Designing a minibinder against an Agrococcus IrrE-like protein

The target is an IrrE N-terminal-like domain-containing protein from Agrococcus.

Target sequence: MPSSRSPRSAAPSVASSATLIDLERLADALGVHVATASLEPGYLGLYDADHHAISLTLGLTPVERRCVLAHELGHAVHRHRTGSPSNERVANAFAARLLVDPEALRHATMWTHEPWELAEELDLTEDVVRDYLTLVAPAVRM

Starting binder: MSESERSLFFGSAAQQEENYRYLAARVREKARRLGSPEKLEGIDELARAFRAGEIDFVQLVRRLIALFD

Co-folded model of the target and the binder:
């Protein structure tokens, strides 16, 4: 079983999956304010380019909060000003690339290929796992 | 990584350069604000590695934030 306590590489100084603390550090480095707010129905998060701020909706589970924050930080770091389909795809790929540990995914796929089981094993939302498998894995080789 | 694969994560080559410069500037500002000039050398080395294609943009992001652990 892969775990952070049993590293397989010679350089374990940077975690393979960004933690919530890592994401908060990225927000701080970018000068992005992160807050919880009531958002319009259908929005889990929002990046406001004019105010350089991220709003996360109330009631997210810890897993959802981490995944949504990574997505919104994708908009911030790429300096997106609109929610175009292209910008959403970039933000999705960014979050997936940042959150999915390729080694952990590889180990999980030894016993399941179901997205919901992979998501549960990796402590991520299904959307992030699907984004990794469709957008990131074809483009990136370990 | 192919050019089209890099565009998926990072935008065009011009956008990638702009995003890298933006992020590096913000991280340098943070290092100065915290009184941590020793981190500037690490930022410059990571910038060199990214420009040389040794690491991709997401790896750059992760390593830059790790400097402040």
């Amino acid at each position: 079983m892969p775990s952070s306590r049993s590293p397989r590489s010679a350089a374990p100084s940077v975690a393979s999956s960004a933690t919530l603390i890592d994401l908060e550090r990225l927000a701080d480095a970018l000068g992005v304010h992160v807050a919880t707010a009531s958002l319009e129905p259908g929005y889990l998060g929002l990046y406001d380019a004019d105010h350089h701020a991220i709003s996360l909706t109330l009631g997210l589970t810890p897993v959802e909060r981490r995944c949504v924050l990574a997505h919104e930080l994708g908009h911030a770091v790429h300096r997106h000003r609109t929610g175009s389909p292209s910008n959403e795809r970039v933000a999705n790929a960014f979050a997936a690339r940042l959150l999915v540990d390729p080694e952990a995914l590889r180990h999980a796929t030894m016993w399941t290929h179901e997205p919901w089981e992979l998501a549960e094993e990796l402590d991520l939302t299904e959307d992030v796992v699907r984004d990794y498998l469709t957008l990131v894995a074809p483009a990136v080789r370990m | 990584m192919s050019e089209s694969e890099r565009s998926l994560f990072f935008g065009s080559a011009a956008q990638q350069e702009e995003n890298y410069r933006y992020l590096a500037a913000r991280v340098r500002e943070k290092a100065r604000r915290l009184g941590s000039p020793e981190k500037l050398e690490g930022i410059d080395e990571l910038a060199r590695a990214f420009r040389a294609g040794e690491i991709d943009f997401v790896q750059l992001v992760r390593r830059l934030i790790a400097l402040f652990d």

All structures and binding effects here are computed, not measured.

Step 1. Should I prioritize a binder with E to P at position 5, N to I at 19, L to Q at 23 and R to Q at 26?

Result: No; predicted binding falls sharply, so the starting design stays. In the binder's first helix, N19 lay against target H78, L23 against L30 and V77, and R26 against L30. The variant cannot be placed reliably, and no one swap can be blamed.

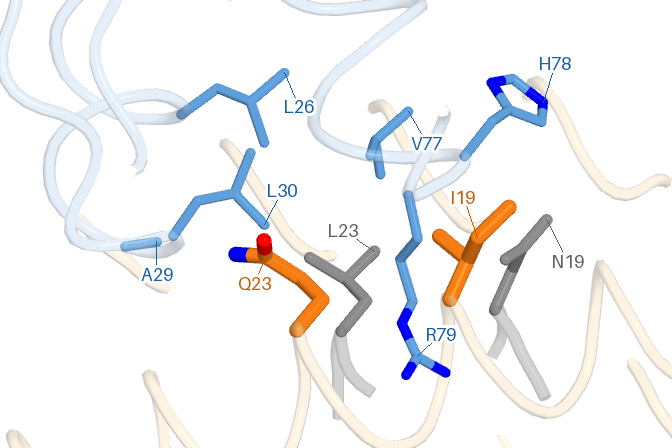
Swaps N to I at 19 and L to Q at 23, overlaid on the earlier pose, with old side chains gray, new ones orange and target L30, V77 and H78 blue. In every panel, a dashed line is a polar contact in that particular model; a bond that most other predictions lack is treated as absent in the text.

Step 2. True or false: R to M at position 33, Q to E at 59 and R to A at 62 would boost affinity.

Result: False; predicted affinity drops. In the binder's third helix, R62 hydrogen-bonded to the backbone of target A15 and S16, which alanine's side chain cannot do. That loss may outweigh E59's new contact with target V14.

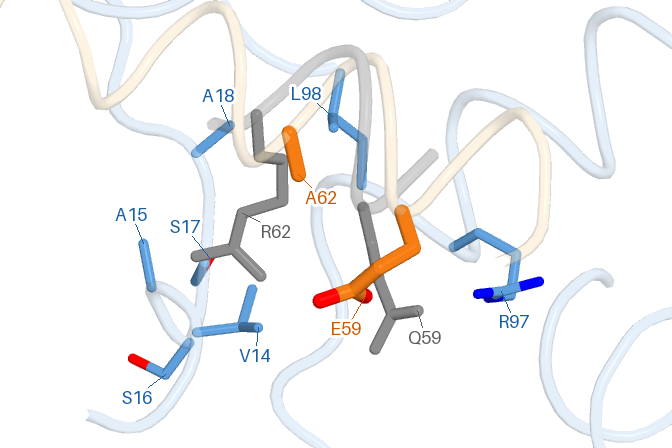
Swaps R to A at 62 and Q to E at 59, with target V14, A15, S16 and L98.

Step 3. Are F to E at position 10, V to T at 58 and R to E at 63 likely to harm binding?

Result: Yes, they are predicted to be harmful. Binder E10 and T58 both gain polar bonds to target R97, but position 58 loses target F94. A nonpolar side chain may suit this spot better.

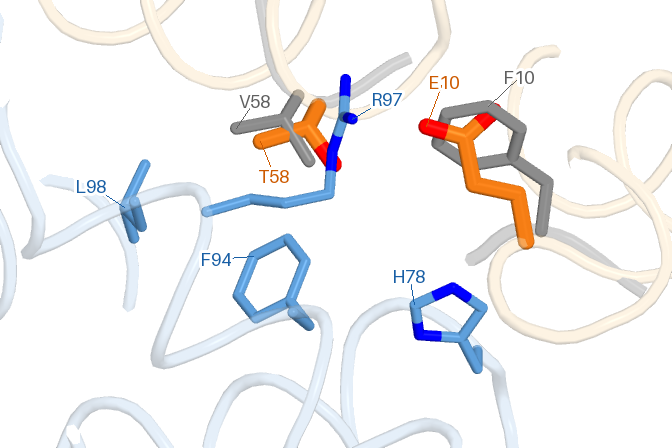
Swaps V to T at 58 and F to E at 10, with target F94, R97 and L98.

Step 4. Claim: a variant with Y to D at position 22, L to K at 23, R to K at 62 and I to L at 65 binds about as well as the best design so far. True or false?

Result: False; it is predicted to bind far worse, with no dependable placement. Binder Y22 and L23 both covered target L30, and charges probably suit that greasy surface poorly.

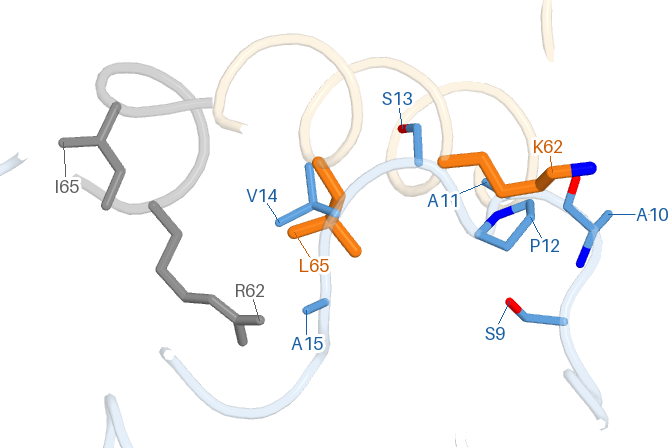
Swaps R to K at 62 and I to L at 65, overlaid on the earlier pose, with target S9 through A15.

Step 5. Would L to Q at position 23 alone improve our hit?

Result: No, it is a large predicted setback. Leucine rested on target L30 and V77, and with polar glutamine the model finds no convincing complex. This hydrophobic contact appears central, and its loss could be enough to explain step 1.

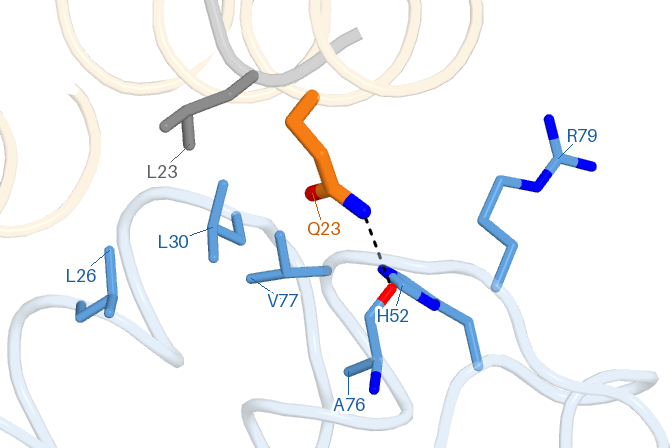
Swap L to Q at 23, with target L26, L30 and V77.

Step 6. Should I prioritize R to H at position 62, R to M at 63, F to Y at 68 and D to E at 69?

Result: No; predicted binding falls steeply. Histidine may be too short for binder R62's bonds to the target backbone, but without a trustworthy pose the cause stays open.

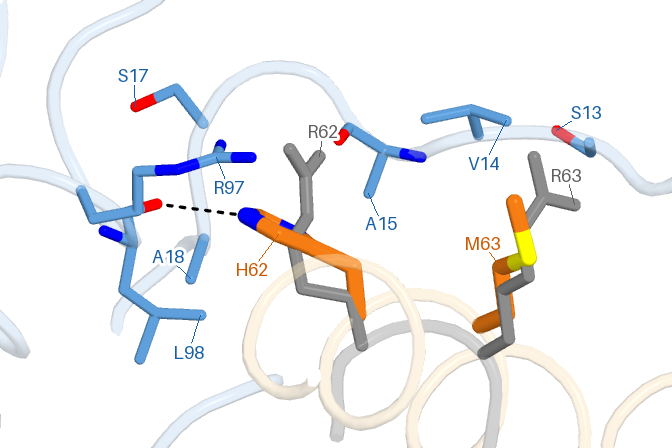
Swaps R to H at 62 and R to M at 63, with target A15, R97 and L98.

Step 7. True or false: F to D at position 10, R to Q at 26, F to L at 57 and D to R at 69 would boost affinity.

Result: True, predicted affinity rises, and all four swaps carry forward. At the binder's tail, position 69 trades a salt bridge with target R25 for one with D22 and a hydrogen bond to the A15 backbone. Binder L57 keeps target V77 and adds H78, while Q26 still touches target L30 without the old hydrogen bond. No swap can take sole credit.

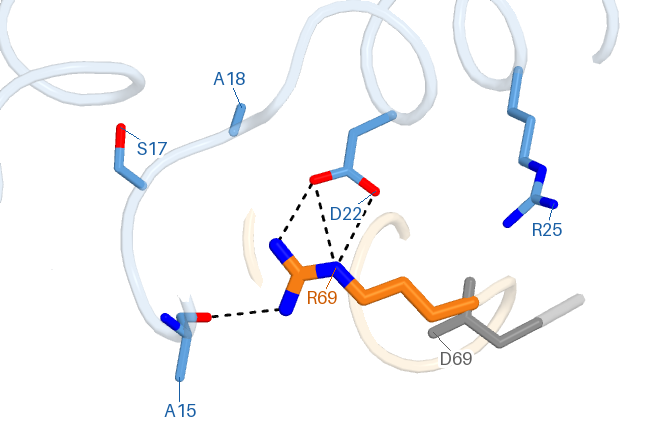
Swap D to R at 69, with target A15, D22 and R25.

Step 8. Are E to Q at position 5, L to E at 8 and Y to M at 20 likely to harm binding?

Result: No, they are predicted to help, and all are kept. None of the new residues touches the target consistently here, so contacts do not explain the gain.

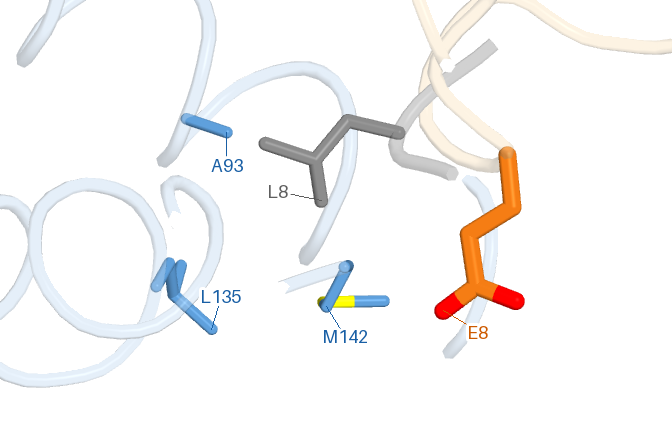
Swap L to E at 8, with target A93, L135 and M142.

Step 9. Claim: Y to H at position 22 leaves binding about equal. True or false?

Result: False; predicted binding is far worse. Tyrosine touched target L30 and R79 and hydrogen-bonded to H52. The shorter histidine keeps only R79, the binder shifts, and its E18 loses a salt bridge to target R79.

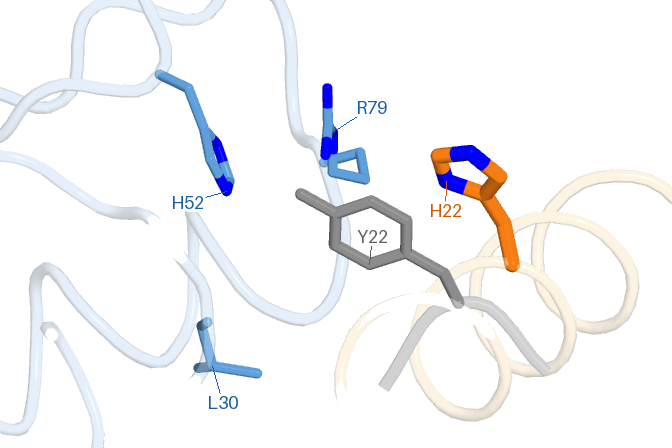
Swap Y to H at 22, with target L30, H52 and R79.

Step 10. Would E to T at position 8, E to R at 18, D to M at 56 and L to H at 57 improve our hit?

Result: No, they are a major predicted setback, leaving no reliable pose. Binder E18 and D56 paired with target R79 and R97, respectively. Removing both acids and facing R79 with a positive charge plausibly contributes.

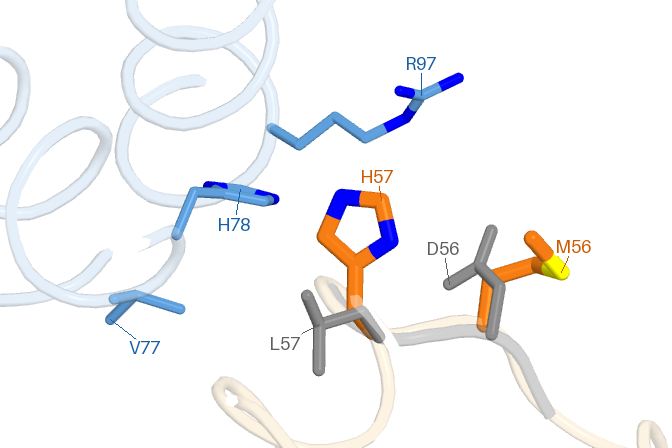
Swaps L to H at 57 and D to M at 56, with target V77, H78 and R97.

Step 11. Should I prioritize N to G at position 19, L to R at 57 and V to L at 58?

Result: No; predicted binding falls a long way. Binder G19 gives up target H78, R57 bonds to H78 but leaves V77, and L58 loses F94. The binder also moves, breaking its salt bridges from E18 and D56.

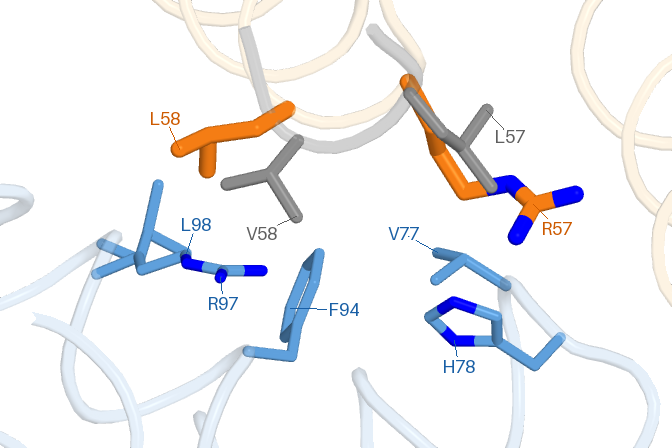
Swaps V to L at 58 and L to R at 57, with target V77, H78, F94 and R97.

Step 12. True or false: V to A at position 27 would boost affinity.

Result: True, predicted affinity rises, making this the best design so far. Either side chain only grazes target A29. Elsewhere, binder F9 gains a backbone hydrogen bond to target H78, L23 meets V77, and F68 meets A29. The smaller residue may let the helices settle closer to the target.

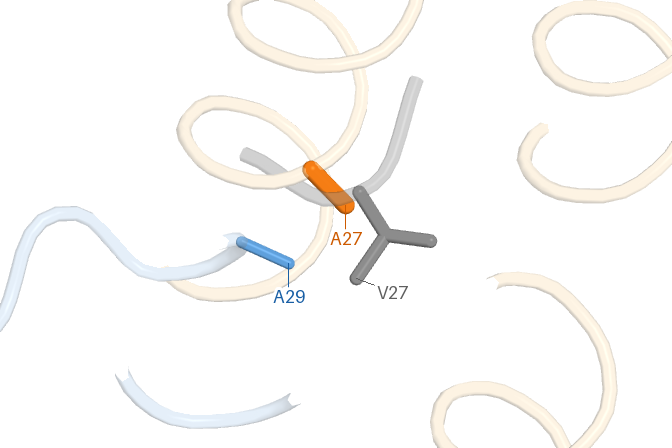
Swap V to A at 27, with target A29.

Step 13. Is N to I at position 19 likely to harm binding?

Result: Yes, the predicted harm is large. Isoleucine keeps target H78 and trades R79 for V77, while binder loop residues F9 and D10 lose their hydrogen bonds to H78. A branched, nonpolar side chain may disturb this polar cluster.

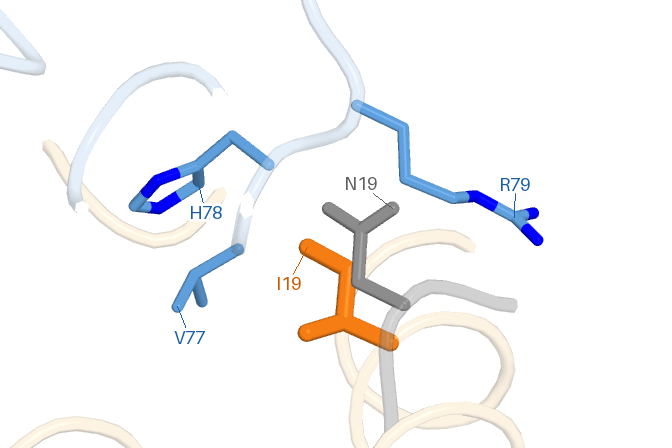
Swap N to I at 19, with target V77, H78 and R79.

Step 14. Claim: F to I at position 68 leaves binding about equal. True or false?

Result: False; predicted binding is far worse. The ring at the end of the binder's third helix rested on target A29, which isoleucine hardly reaches. The binder loop's hydrogen bonds to target H78 vanish too, suggesting that the ring helps seat the whole binder.

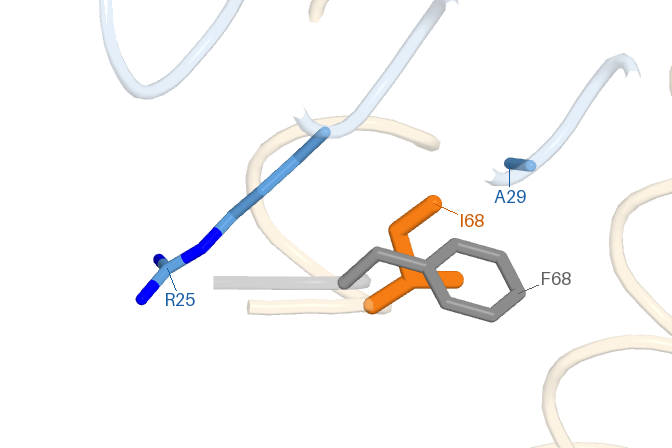
Swap F to I at 68, with target R25 and A29.

Step 15. Would Q to G at position 15, Y to F at 22, V to A at 58 and I to L at 65 improve our hit?

Result: No, they are a large predicted setback. Binder F22 lacks the hydroxyl that bonded to target H52, and A58 no longer reaches target F94 or L98. Either loss could matter, whereas binder L65 retains target D22 and L26.

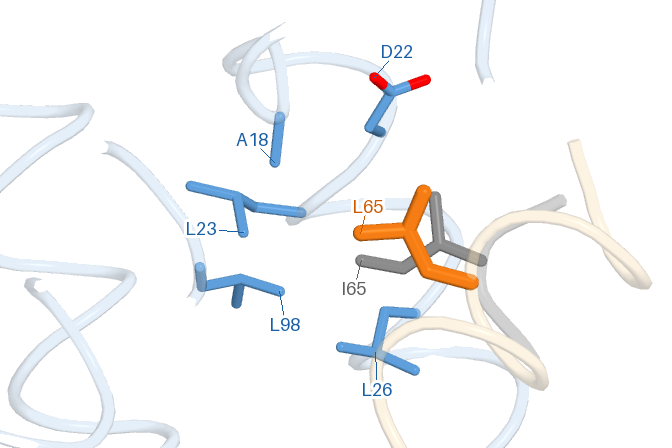
Swap I to L at 65, with target D22, L26 and L98.

Step 16. Should I prioritize Y to H at position 22, now that the binder carries A27?

Result: No particular reason; predicted binding is about unchanged, and tyrosine stays. Histidine again keeps target R79 and loses H52, but unlike in step 9, the binder holds its place. Perhaps A27 makes the fit more forgiving.

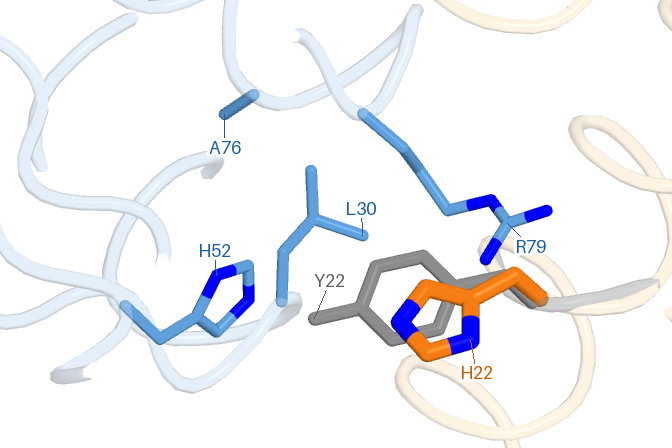
Swap Y to H at 22, with target L30, H52, A76 and R79.

Step 17. True or false: E to I at position 18, L to I at 23, K to E at 30 and F to M at 68 would boost affinity.

Result: False; predicted affinity drops sharply. Binder positions 18 and 30 lose their salt bridges to target R79 and D28, and position 68 lets go of A29. These seem likelier causes than binder I23, which preserves leucine's contacts.

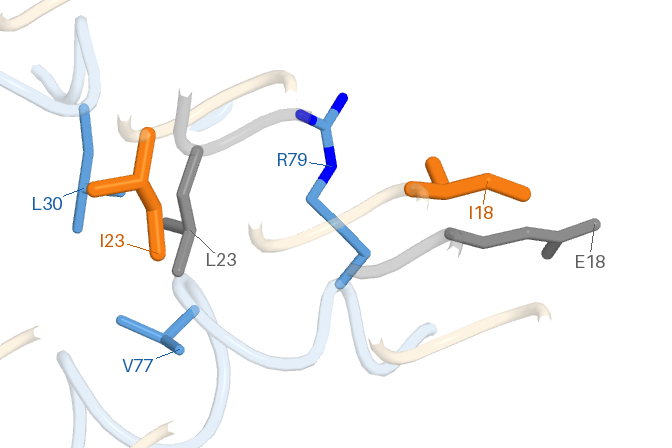
Swaps L to I at 23 and E to I at 18, with target L30, V77 and R79.

The best design overall combines the swaps of steps 7, 8 and 12. It has a confidently modelled interface and is predicted to bind far better than the start.

Final binder: MSESQRSEFDGSAAQQEENMRYLAAQAREKARRLGSPEKLEGIDELARAFRAGEIDLVQLVRRLIALFR

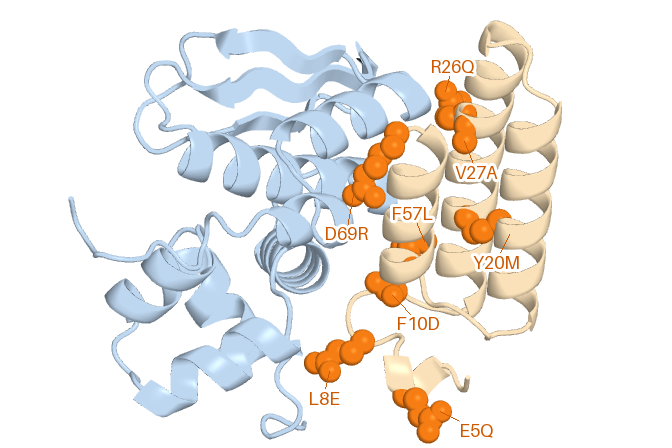
The final complex, with the target pale blue, the binder pale orange and side chains changed from the start as orange spheres.

The predictions favor a hydrophobic center: binder L23 on target L30 and V77, L57 on V77 and H78, V58 and V61 on F94, I65 on L26, and F68 on A29. Single swaps support leucine at 23, phenylalanine at 68 and a small alanine at 27.

Around that center, they favor polar binder N19 beside target H78, and Y22 reaching target H52, though histidine can be tolerated at 22. Complementary charges line the rim, with binder E8 pairing with target R89, D10 and D56 with R97, E18 with R79, K30 with D28, and R69 with D22, while binder R62 bonds to the target backbone. None of these charges was tested alone. The predictions argue against polar residues at 23, isoleucine at 19 or 68 and, less certainly, replacing V58 or removing the rim's salt bridges.